# Mutating a minibinder against ribosomal protein S6

The binder covered a face made mostly of β-strands on 30S ribosomal protein S6 from Treponema pectinovorum. Hydrophobic side chains lined this surface, with charged residues and loops around them.

Target sequence: MRKYELMTIFPIEEDKFKTASDAVRAVLAKFGATVDKEESYGDRDLTYVINKNKRGRFLLLTVSANPAKISEIETQLKLTNNLLKWLFVKIEDEKNN

Starting binder, 83 residues: SLRRLIRAFERAIEEIFKDSPEYREEYDEFMSFLRELFRRVDEISREEFLREMKEKVKEFLRRLPRSDESLRRQVLFRLTDLL

The predicted pose of the binder on its target:
């Protein structure tokens, strides 16, 4: 298991946000990943309009996941409705960089 | 356009790192990548551009120290928005 940062961007409408963020958590759980921390960065203007959304709700998840499962998780995130954008970044110890 | 997107990345990195001279090496490396990508902008597909950019963004984020969480989060937020 390794730690990752997963930045996610959702629509600001509460029903869409709740449904999409719950779907992200379900995808993570399906592949044995756990969410260790969630940090809300609030509703902000997007640089580009995405699927008619001018604003997005930014949520940062700190995730423990099996590295071998990350590709499968990413494939499912691409199929997740109302997940506007996302980015996985591995958290590394400083000595490894 | 891809040119406009490259400019957006430049502005974001310049804004975030304007008061952070301790990361000069990381900043210069990323800006050099953007300059090289700009030179090839008419020669690469959009798919190829996004692939190269995404990989470089992940590499850049991994090089930043975990001890500077505020800076790292600003980079993560801005570059995810742009990708």
């Amino acid at each position: 298991m390794r730690k990752y940062e997963l930045m996610t961007i959702f629509p600001i409408e509460e029903d869409k946000f709740k449904t999409a963020s719950d779907a992200v958590r379900a995808v993570l759980a399906k592949f044995g990943a756990t969410v260790d921390k969630e940090e809300s960065y609030g509703d902000r203007d997007l640089t580009y309009v995405i699927n008619k959304n001018k604003r997005g709700r930014f949520l940062l998840l700190t995730v423990s996941a099996n590295p071998a499962k990350i590709s499968e998780i990413e494939t499912q995130l691409k199929l997740t409705n109302n997940l506007l954008k996302w980015l996985f970044v591995k958290i590394e110890d400083e000595k490894n960089n | 356009s891809l040119r406009r997107l490259i400019r957006a990345f430049e502005r974001a990195i310049e804004e975030i790192f304007k008061d952070s001279p301790e990361y000069r090496e990381e900043y210069d490396e990323f800006m050099s990548f953007l300059r090289e990508l700009f030179r090839r902008v008419d020669e690469i597909s959009r798919e190829e551009f996004l692939r190269e950019m995404k990989e470089k963004v992940k590499e850049f984020l991994r090089r930043l120290p975990r001890s500077d969480e505020s800076l790292r989060r600003q980079v993560l937020f801005r570059l995810t928005d742009l990708l």

The binder's fourth helix lay across the target's Met7, Ile9, Tyr41 and Leu60, while its third helix met the strand carrying Leu87 and Val89. All structures and binding outcomes here were computed, not measured. Each mutant was built on the best design so far, called the working design, and compared with it.

## K54R and R66D

Binder Lys54 rested against target Leu87, and binder Arg66 against target Ile91. With both mutations, the binder was predicted to hold the target about as before. Arg54 hydrogen-bonded to the backbone of target Trp86, while Asp66 only grazed the Ile91 region. Neither mutation was kept.

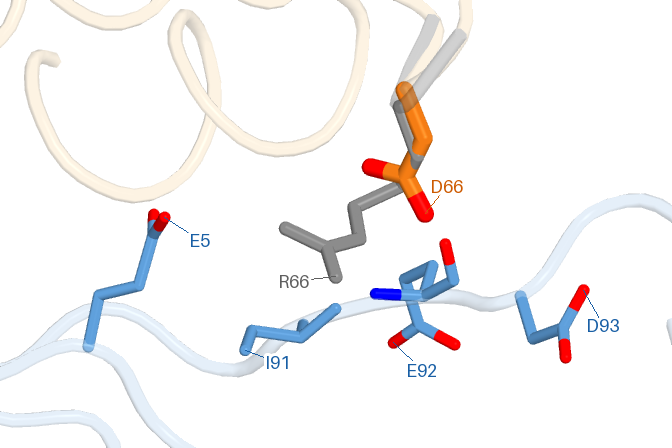
R66D near target Ile91, Glu92 and Asp93, with the old side chain gray, the new one orange and target residues blue. Throughout, dashed lines are the polar contacts of just the one model drawn; a bond that most other predictions lack is treated as absent in the text.

## R73H and L76Y

Binder Arg73 formed a salt bridge with target Glu39 and a hydrogen bond with Tyr41, but lay near the positive Lys37. Binder Leu76 touched target Glu5, Met7 and Leu60. The mutant showed a gain in predicted affinity and became the working design.

His73 retained contact with Tyr41. Tyr76 kept the leucine's partners, reached target Leu87 and Val89, and hydrogen-bonded to Glu5. A ring tipped with a hydroxyl plausibly suited this partly polar patch, though relief of repulsion at 73 may also have contributed.

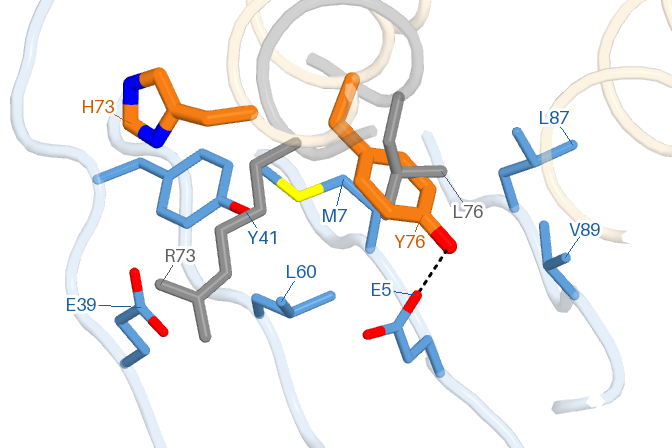
R73H and L76Y with target Glu5, Met7, Glu39, Tyr41 and Leu60.

## L5K and R62M

Binder Leu5 had started against target Tyr48, and binder Arg62 now touched target Lys90. These mutations seemed not to matter for predicted binding and were dropped. Lys5 approached the similarly charged target Lys85. Met62 preserved the Lys90 contact, suggesting that it needed no charge.

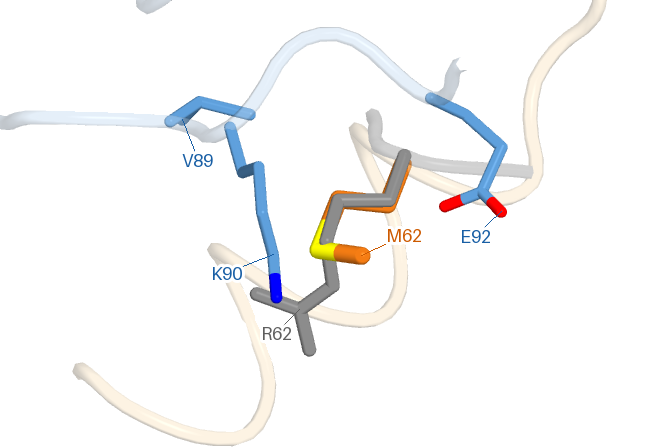
R62M beside target Val89, Lys90 and Glu92.

## K58Q

Binder Lys58 leaned on target Leu87, having lost its original salt bridge to Glu74. The modelled interaction benefited from the mutation, which was carried forward.

Gln58 still touched Leu87 and added a hydrogen bond to the backbone of target Phe88. A neutral amide probably suited this strand better than a charge that had lost its partner. As the only mutation, K58Q could take the credit.

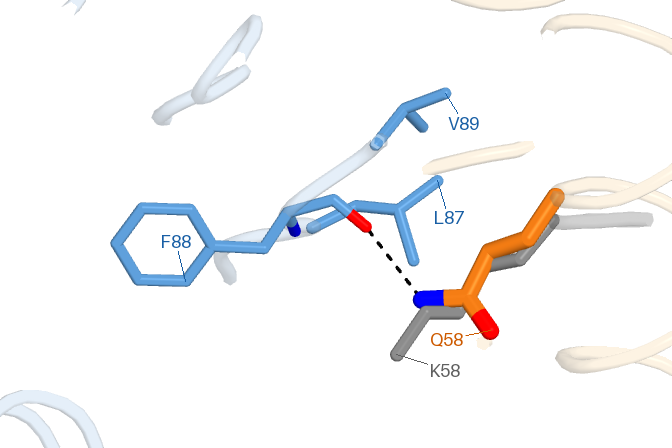
K58Q with target Leu87, Phe88 and Val89.

## E69R and F77I

Binder Glu69 had no lasting partner, while binder Phe77 lay against target Tyr41, Arg44 and Phe58. In a word, the prediction was better, and both mutations joined the working design.

Arg69 formed a salt bridge with target Glu39, despite the nearby Lys37. The smaller Ile77 kept Tyr41 and Arg44 but gave up Phe58. The new charge pair was a plausible source of the gain, although neither mutation was tested alone.

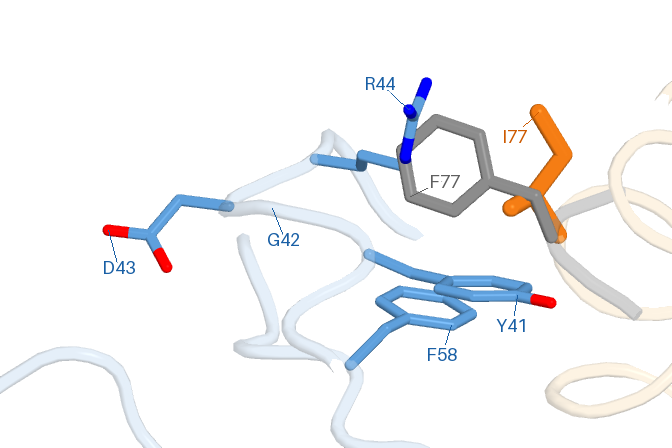
F77I near target Tyr41, Arg44 and Phe58.

## R62D and R72P

Binder Arg62 touched target Lys90 and Glu92, and binder Arg72 formed a salt bridge with target Glu5. This mutant was predicted to bind far more loosely and was discarded.

The binder shifted on the target. Asp62 put a negative charge beside Glu92, and Pro72 lost the Glu5 bridge. Proline also lacks the backbone NH that a helix relies on, so repulsion, lost pairing and distortion could all have contributed.

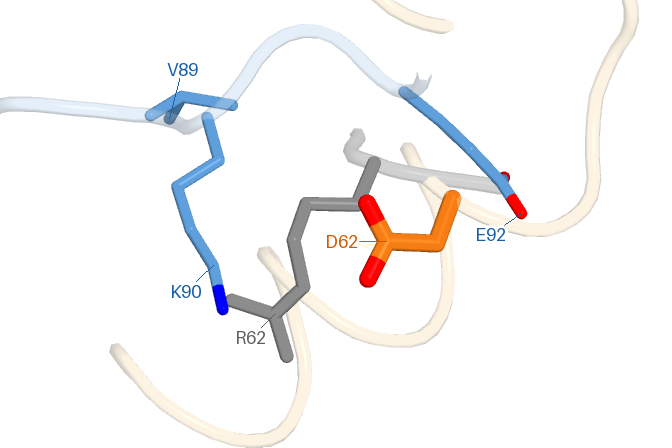
R62D near target Lys90 and Glu92.

## F60L, R66L and H73R

Binder Phe60 made no regular contact with the target. Binder Arg66 touched target Ile91 and paired with Glu5, while binder His73 touched target Tyr41 and hydrogen-bonded to Arg44. Predicted affinity rose, and this mutant became the working design.

Leu66 traded the salt bridge for a purely hydrophobic contact with Ile91. The restored Arg73 lay on Tyr41, close to the positive Arg44, and binder Leu60 stayed off the interface. Binder Leu83 regained a backbone hydrogen bond to target Lys85. These contacts did not clearly explain the gain.

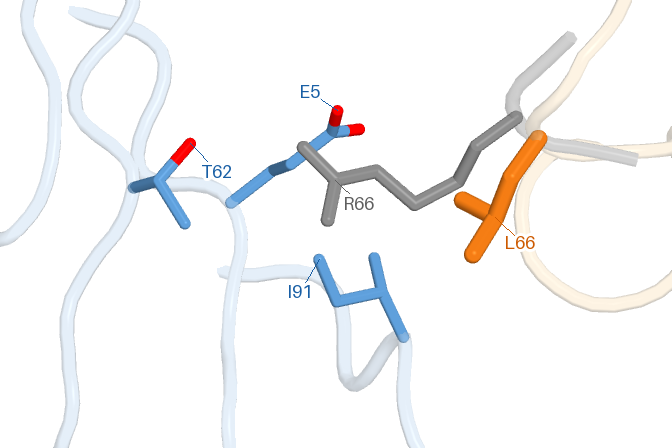
R66L with target Glu5, Thr62 and Ile91.

## L61A and L83Q

Binder Leu61 sat against target Val89. The binder's terminal Leu83 touched target Leu87 and made a backbone hydrogen bond with Lys85. The mutations seemed to hurt predicted binding badly and were rejected.

Ala61 hardly reached Val89. Gln83 kept the Lys85 bond and added one to the backbone of target Trp86, but left Leu87. Lost hydrophobic cover, at either position or both, probably outweighed the new bond.

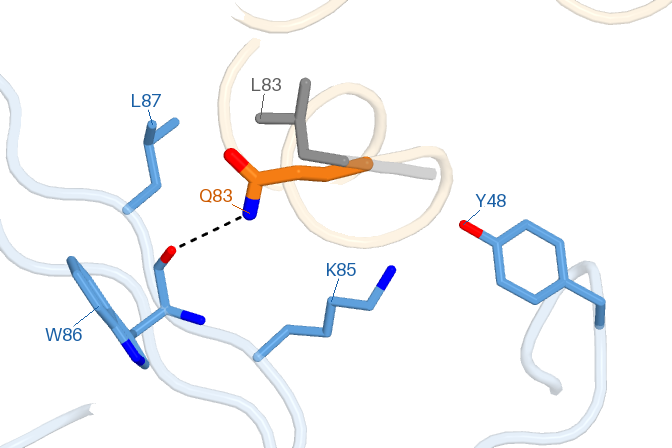
L83Q among target Tyr48, Lys85, Trp86 and Leu87.

## Y76K and D81P

Binder Tyr76 hydrogen-bonded to target Glu5 and covered Met7, Tyr41, Leu60 and Val89. Binder Asp81 touched target Leu46 and hydrogen-bonded to Thr47. The computed interaction was essentially unaffected, so the working design stood.

Lys76 formed a salt bridge with Glu5 while still lying along Met7 and Tyr41. Pro81 exchanged hydrogen bonds for nonpolar contact with target Ile9, Leu46 and Phe58. Proline may have been tolerated because little helix followed it.

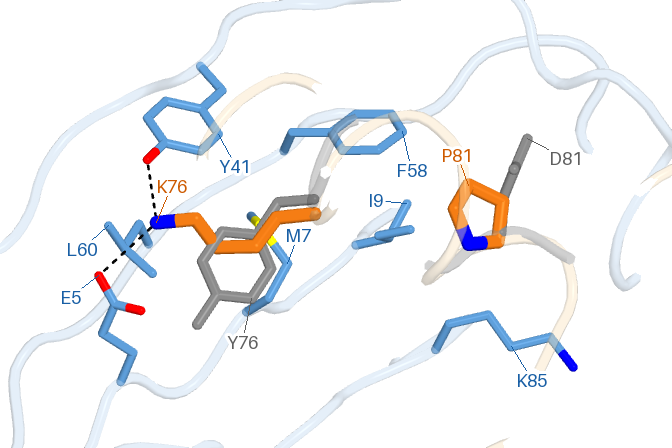
Y76K and D81P with target Glu5, Met7, Ile9, Tyr41 and Phe58.

## L5F, D81E and L83I

Binder Leu5 now only brushed target Tyr48, while binder Asp81 held target Thr47 and binder Leu83 met target Lys85 and Leu87. The predicted verdict was worse, and nothing was kept.

All three replacements largely preserved these contacts. Elsewhere, binder Leu66 left target Ile91, and binder Tyr76 swapped its bond to the Glu5 side chain for backbone bonds. The branching of Ile83 may have altered the fit, but the cause was unclear.

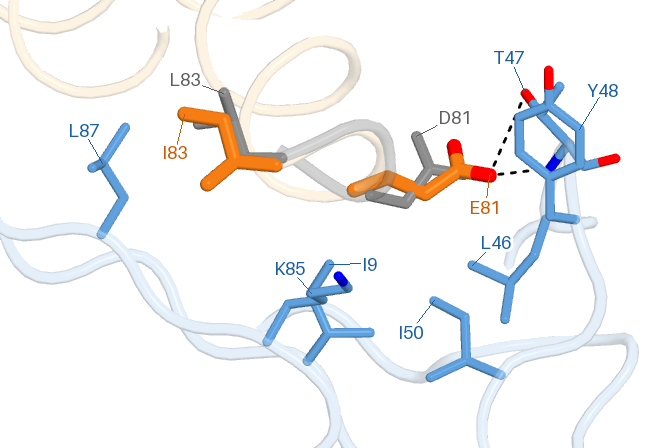
D81E and L83I near target Leu46, Thr47, Lys85 and Leu87.

## D81E and L82M

Binder Asp81 hydrogen-bonded to target Thr47, and binder Leu82 touched Thr47 and Tyr48. This mutant was expected to bind as before and was not adopted. Glu81 bonded to the backbone of both target residues, and Met82 stayed on Tyr48. The result made D81E a less likely culprit in the preceding mutant.

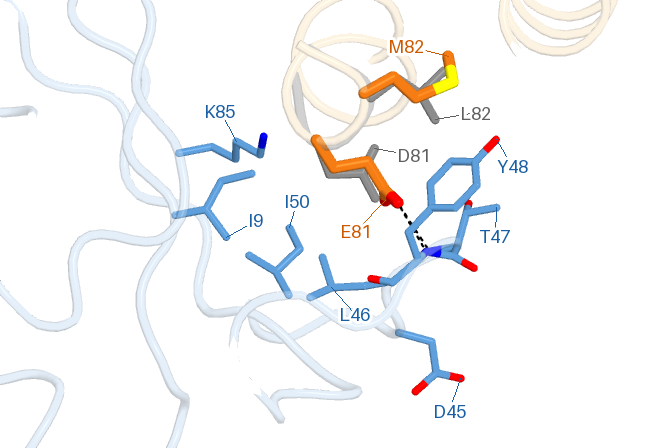
D81E and L82M beside target Leu46, Thr47 and Tyr48.

## Q58M and L83F

Binder Gln58 hydrogen-bonded to the backbone of target Phe88, and both it and binder Leu83 touched target Leu87. Predicted affinity fell steeply, and the mutant was set aside.

Met58, whose side chain could not supply that bond, moved to target Val89. Phe83 kept the leucine's partners. The lost bond was a likely cost, given K58Q, but the bulkier ring may also have fitted poorly.

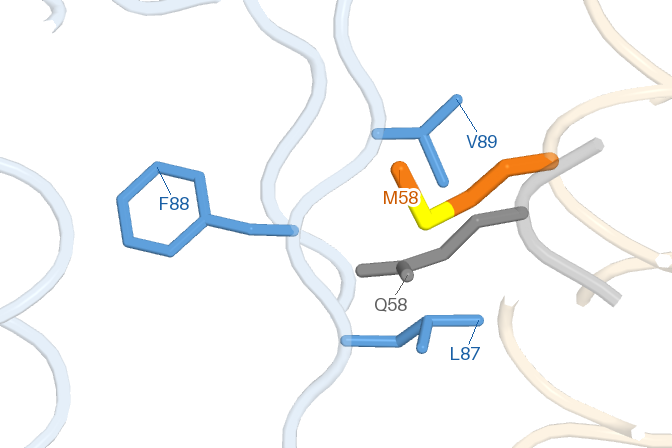
Q58M with target Leu87, Phe88 and Val89.

## I77R

Binder Ile77 rested on target Tyr41 and Arg44. The mutation seemed to make little difference to predicted binding and was not retained. Arg77 kept both contacts and hydrogen-bonded to the Tyr41 backbone, but brought its charge near Arg44. The added bonding and the repulsion may have cancelled.

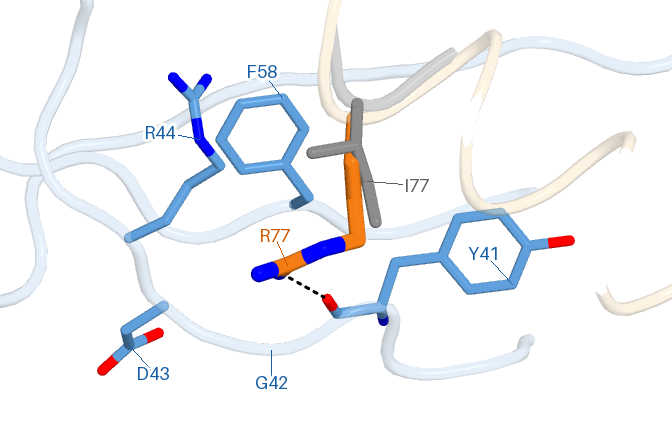
I77R near target Tyr41, Arg44 and Phe58.

## R62Y and R69K

Binder Arg62 touched target Lys90, and binder Arg69 paired with target Glu39. The modelled interaction hardly changed, and the working design stayed.

Tyr62 spread over target Lys90, Ile91 and Glu92, while Lys69 lost the salt bridge and sat near target Lys37. Either the wider contact compensated, or the bridge mattered less than it had appeared to.

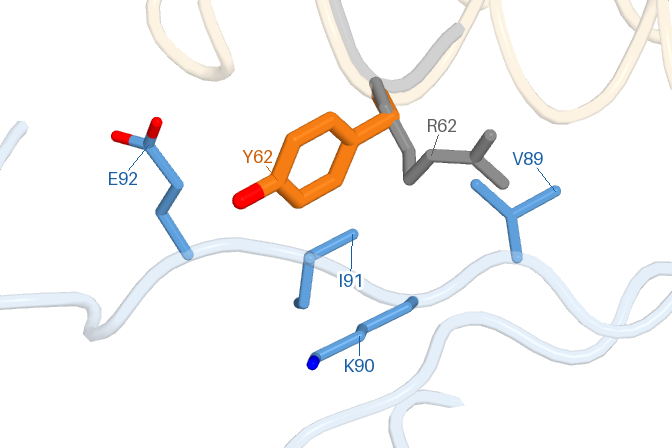
R62Y alongside target Lys90, Ile91 and Glu92.

## I77L, D81N and L83Q

Binder Ile77 touched target Tyr41 and Arg44, binder Asp81 bonded to target Thr47, and binder Leu83 covered target Leu87. The prediction came out worse, and the mutations were dropped.

Leu77 and Asn81 kept their predecessors' partners, and both reached target Phe58. Gln83 again abandoned Leu87, which made it the likeliest source of the loss.

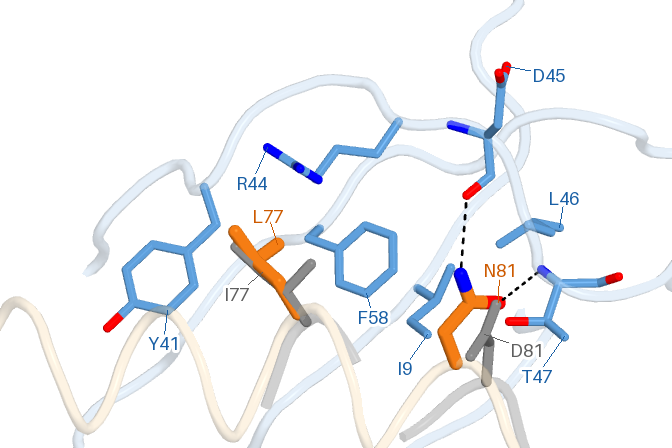
I77L and D81N with target Tyr41, Arg44, Thr47 and Phe58.

## S70E and Y76Q

Binder Ser70 had no consistent partner, whereas binder Tyr76 spanned the patch from target Glu5 to Val89. The mutant was predicted to bind about as tightly and was not taken forward.

Glu70 remained uninvolved, and Gln76 kept only the Glu5 hydrogen bond. Binder Arg73, however, gained a salt bridge to Glu5 and contact with target Leu60, perhaps making up for the missing ring.

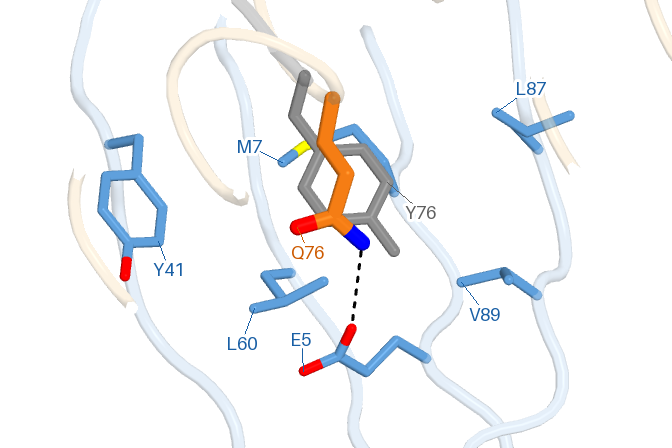
Y76Q near target Glu5, Met7, Tyr41 and Leu60.

## V57F, R72K and Y76H

Binder Val57 lightly touched target Leu87, while binder Arg72 and Tyr76 both engaged target Glu5. The mutant showed a large loss in predicted affinity and was discarded.

Neither Phe57 nor Lys72 held on to the target. His76 still touched Glu5 but hydrogen-bonded to the Leu87 backbone instead. Since other replacements at 76 had been tolerated, suspicion fell on the lost Arg72 bridge, although binder Arg73 picked up Glu5 and the bulky Phe57 may have disturbed the helices.

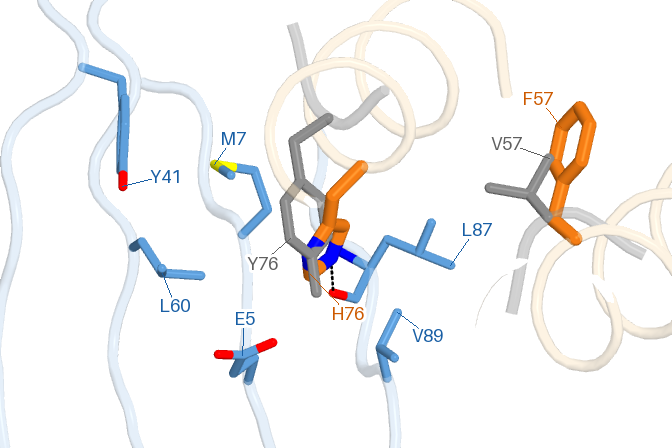
Y76H with target Glu5, Met7, Leu87 and Val89.

## I77M and D81N

Binder Ile77 lay against target Tyr41 and Arg44, and binder Asp81 against target Leu46 and Thr47. The mutations seemed to leave predicted binding unchanged and were not kept.

Both new residues reached target Phe58, and Asn81 added backbone hydrogen bonds with Asp45 and Lys85. Losses elsewhere, including the salt bridge from binder Lys54 to target Glu74, may have offset these additions.

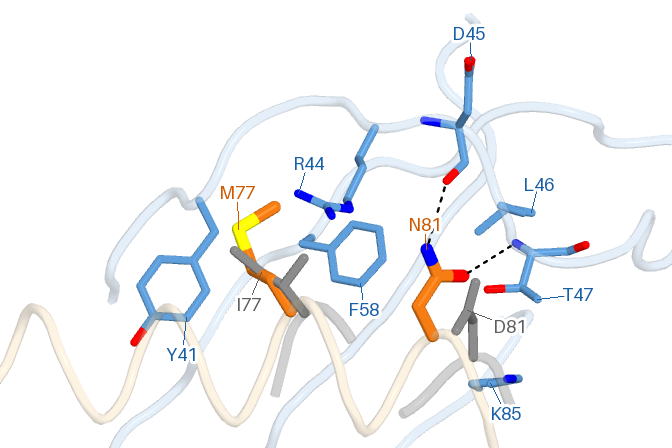
I77M and D81N among target Tyr41, Arg44, Asp45, Thr47 and Phe58.

## The final design

The best design overall emerged from the F60L, R66L and H73R mutant. Relative to the start, it carried K58Q, F60L, R66L, E69R, L76Y and F77I, with position 73 back at arginine. It was predicted to bind far better than the starting binder, through a confidently modelled interface.

Final binder: SLRRLIRAFERAIEEIFKDSPEYREEYDEFMSFLRELFRRVDEISREEFLREMKEKVQELLRRLPLSDRSLRRQVYIRLTDLL

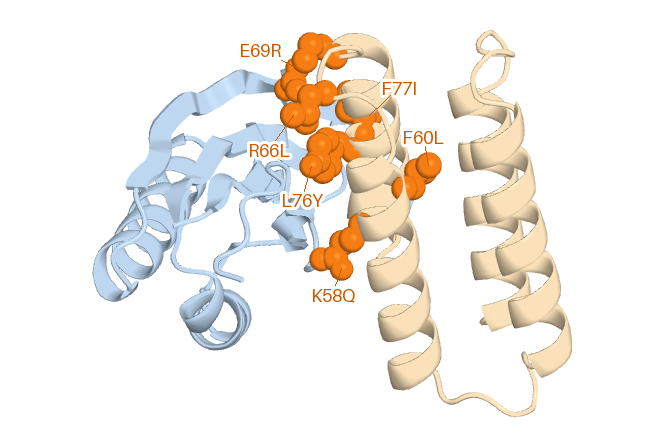
The final complex, with the target pale blue, the binder pale orange and side chains that differ from the start as orange spheres.

## What this target wants from a binder

The predictions favored hydrophobic cover over the target's strands, with well-placed polar partners around it. The clearest preference was glutamine at binder position 58, bonding to the target's Phe88 backbone. Leucines at binder positions 61, 66 and 83 covered target Val89, Ile91 and Leu87, and the unmutated Thr80 sat on target Met7 and Ile9. Every mutant that replaced Leu83 lost predicted affinity, though each carried other mutations too.

Target Glu5 appeared to favor arginine at binder position 72 and a hydrogen-bond donor at 76, where tyrosine also covered Met7 but lysine and glutamine were tolerated. Positive residues at binder positions 54 and 69 paired with target Glu74 and Glu39, with less evidence that they were needed. Positions 77 and 81 accepted varied side chains, and extra contacts there brought no predicted gain.

The predictions argued against replacing Arg72 or Leu83, shrinking Leu61, removing the amide at 58, adding bulk at 57, or placing an acid at 62 beside target Glu92. All of these warnings came from combined mutations, so the blame at any one position remained an inference.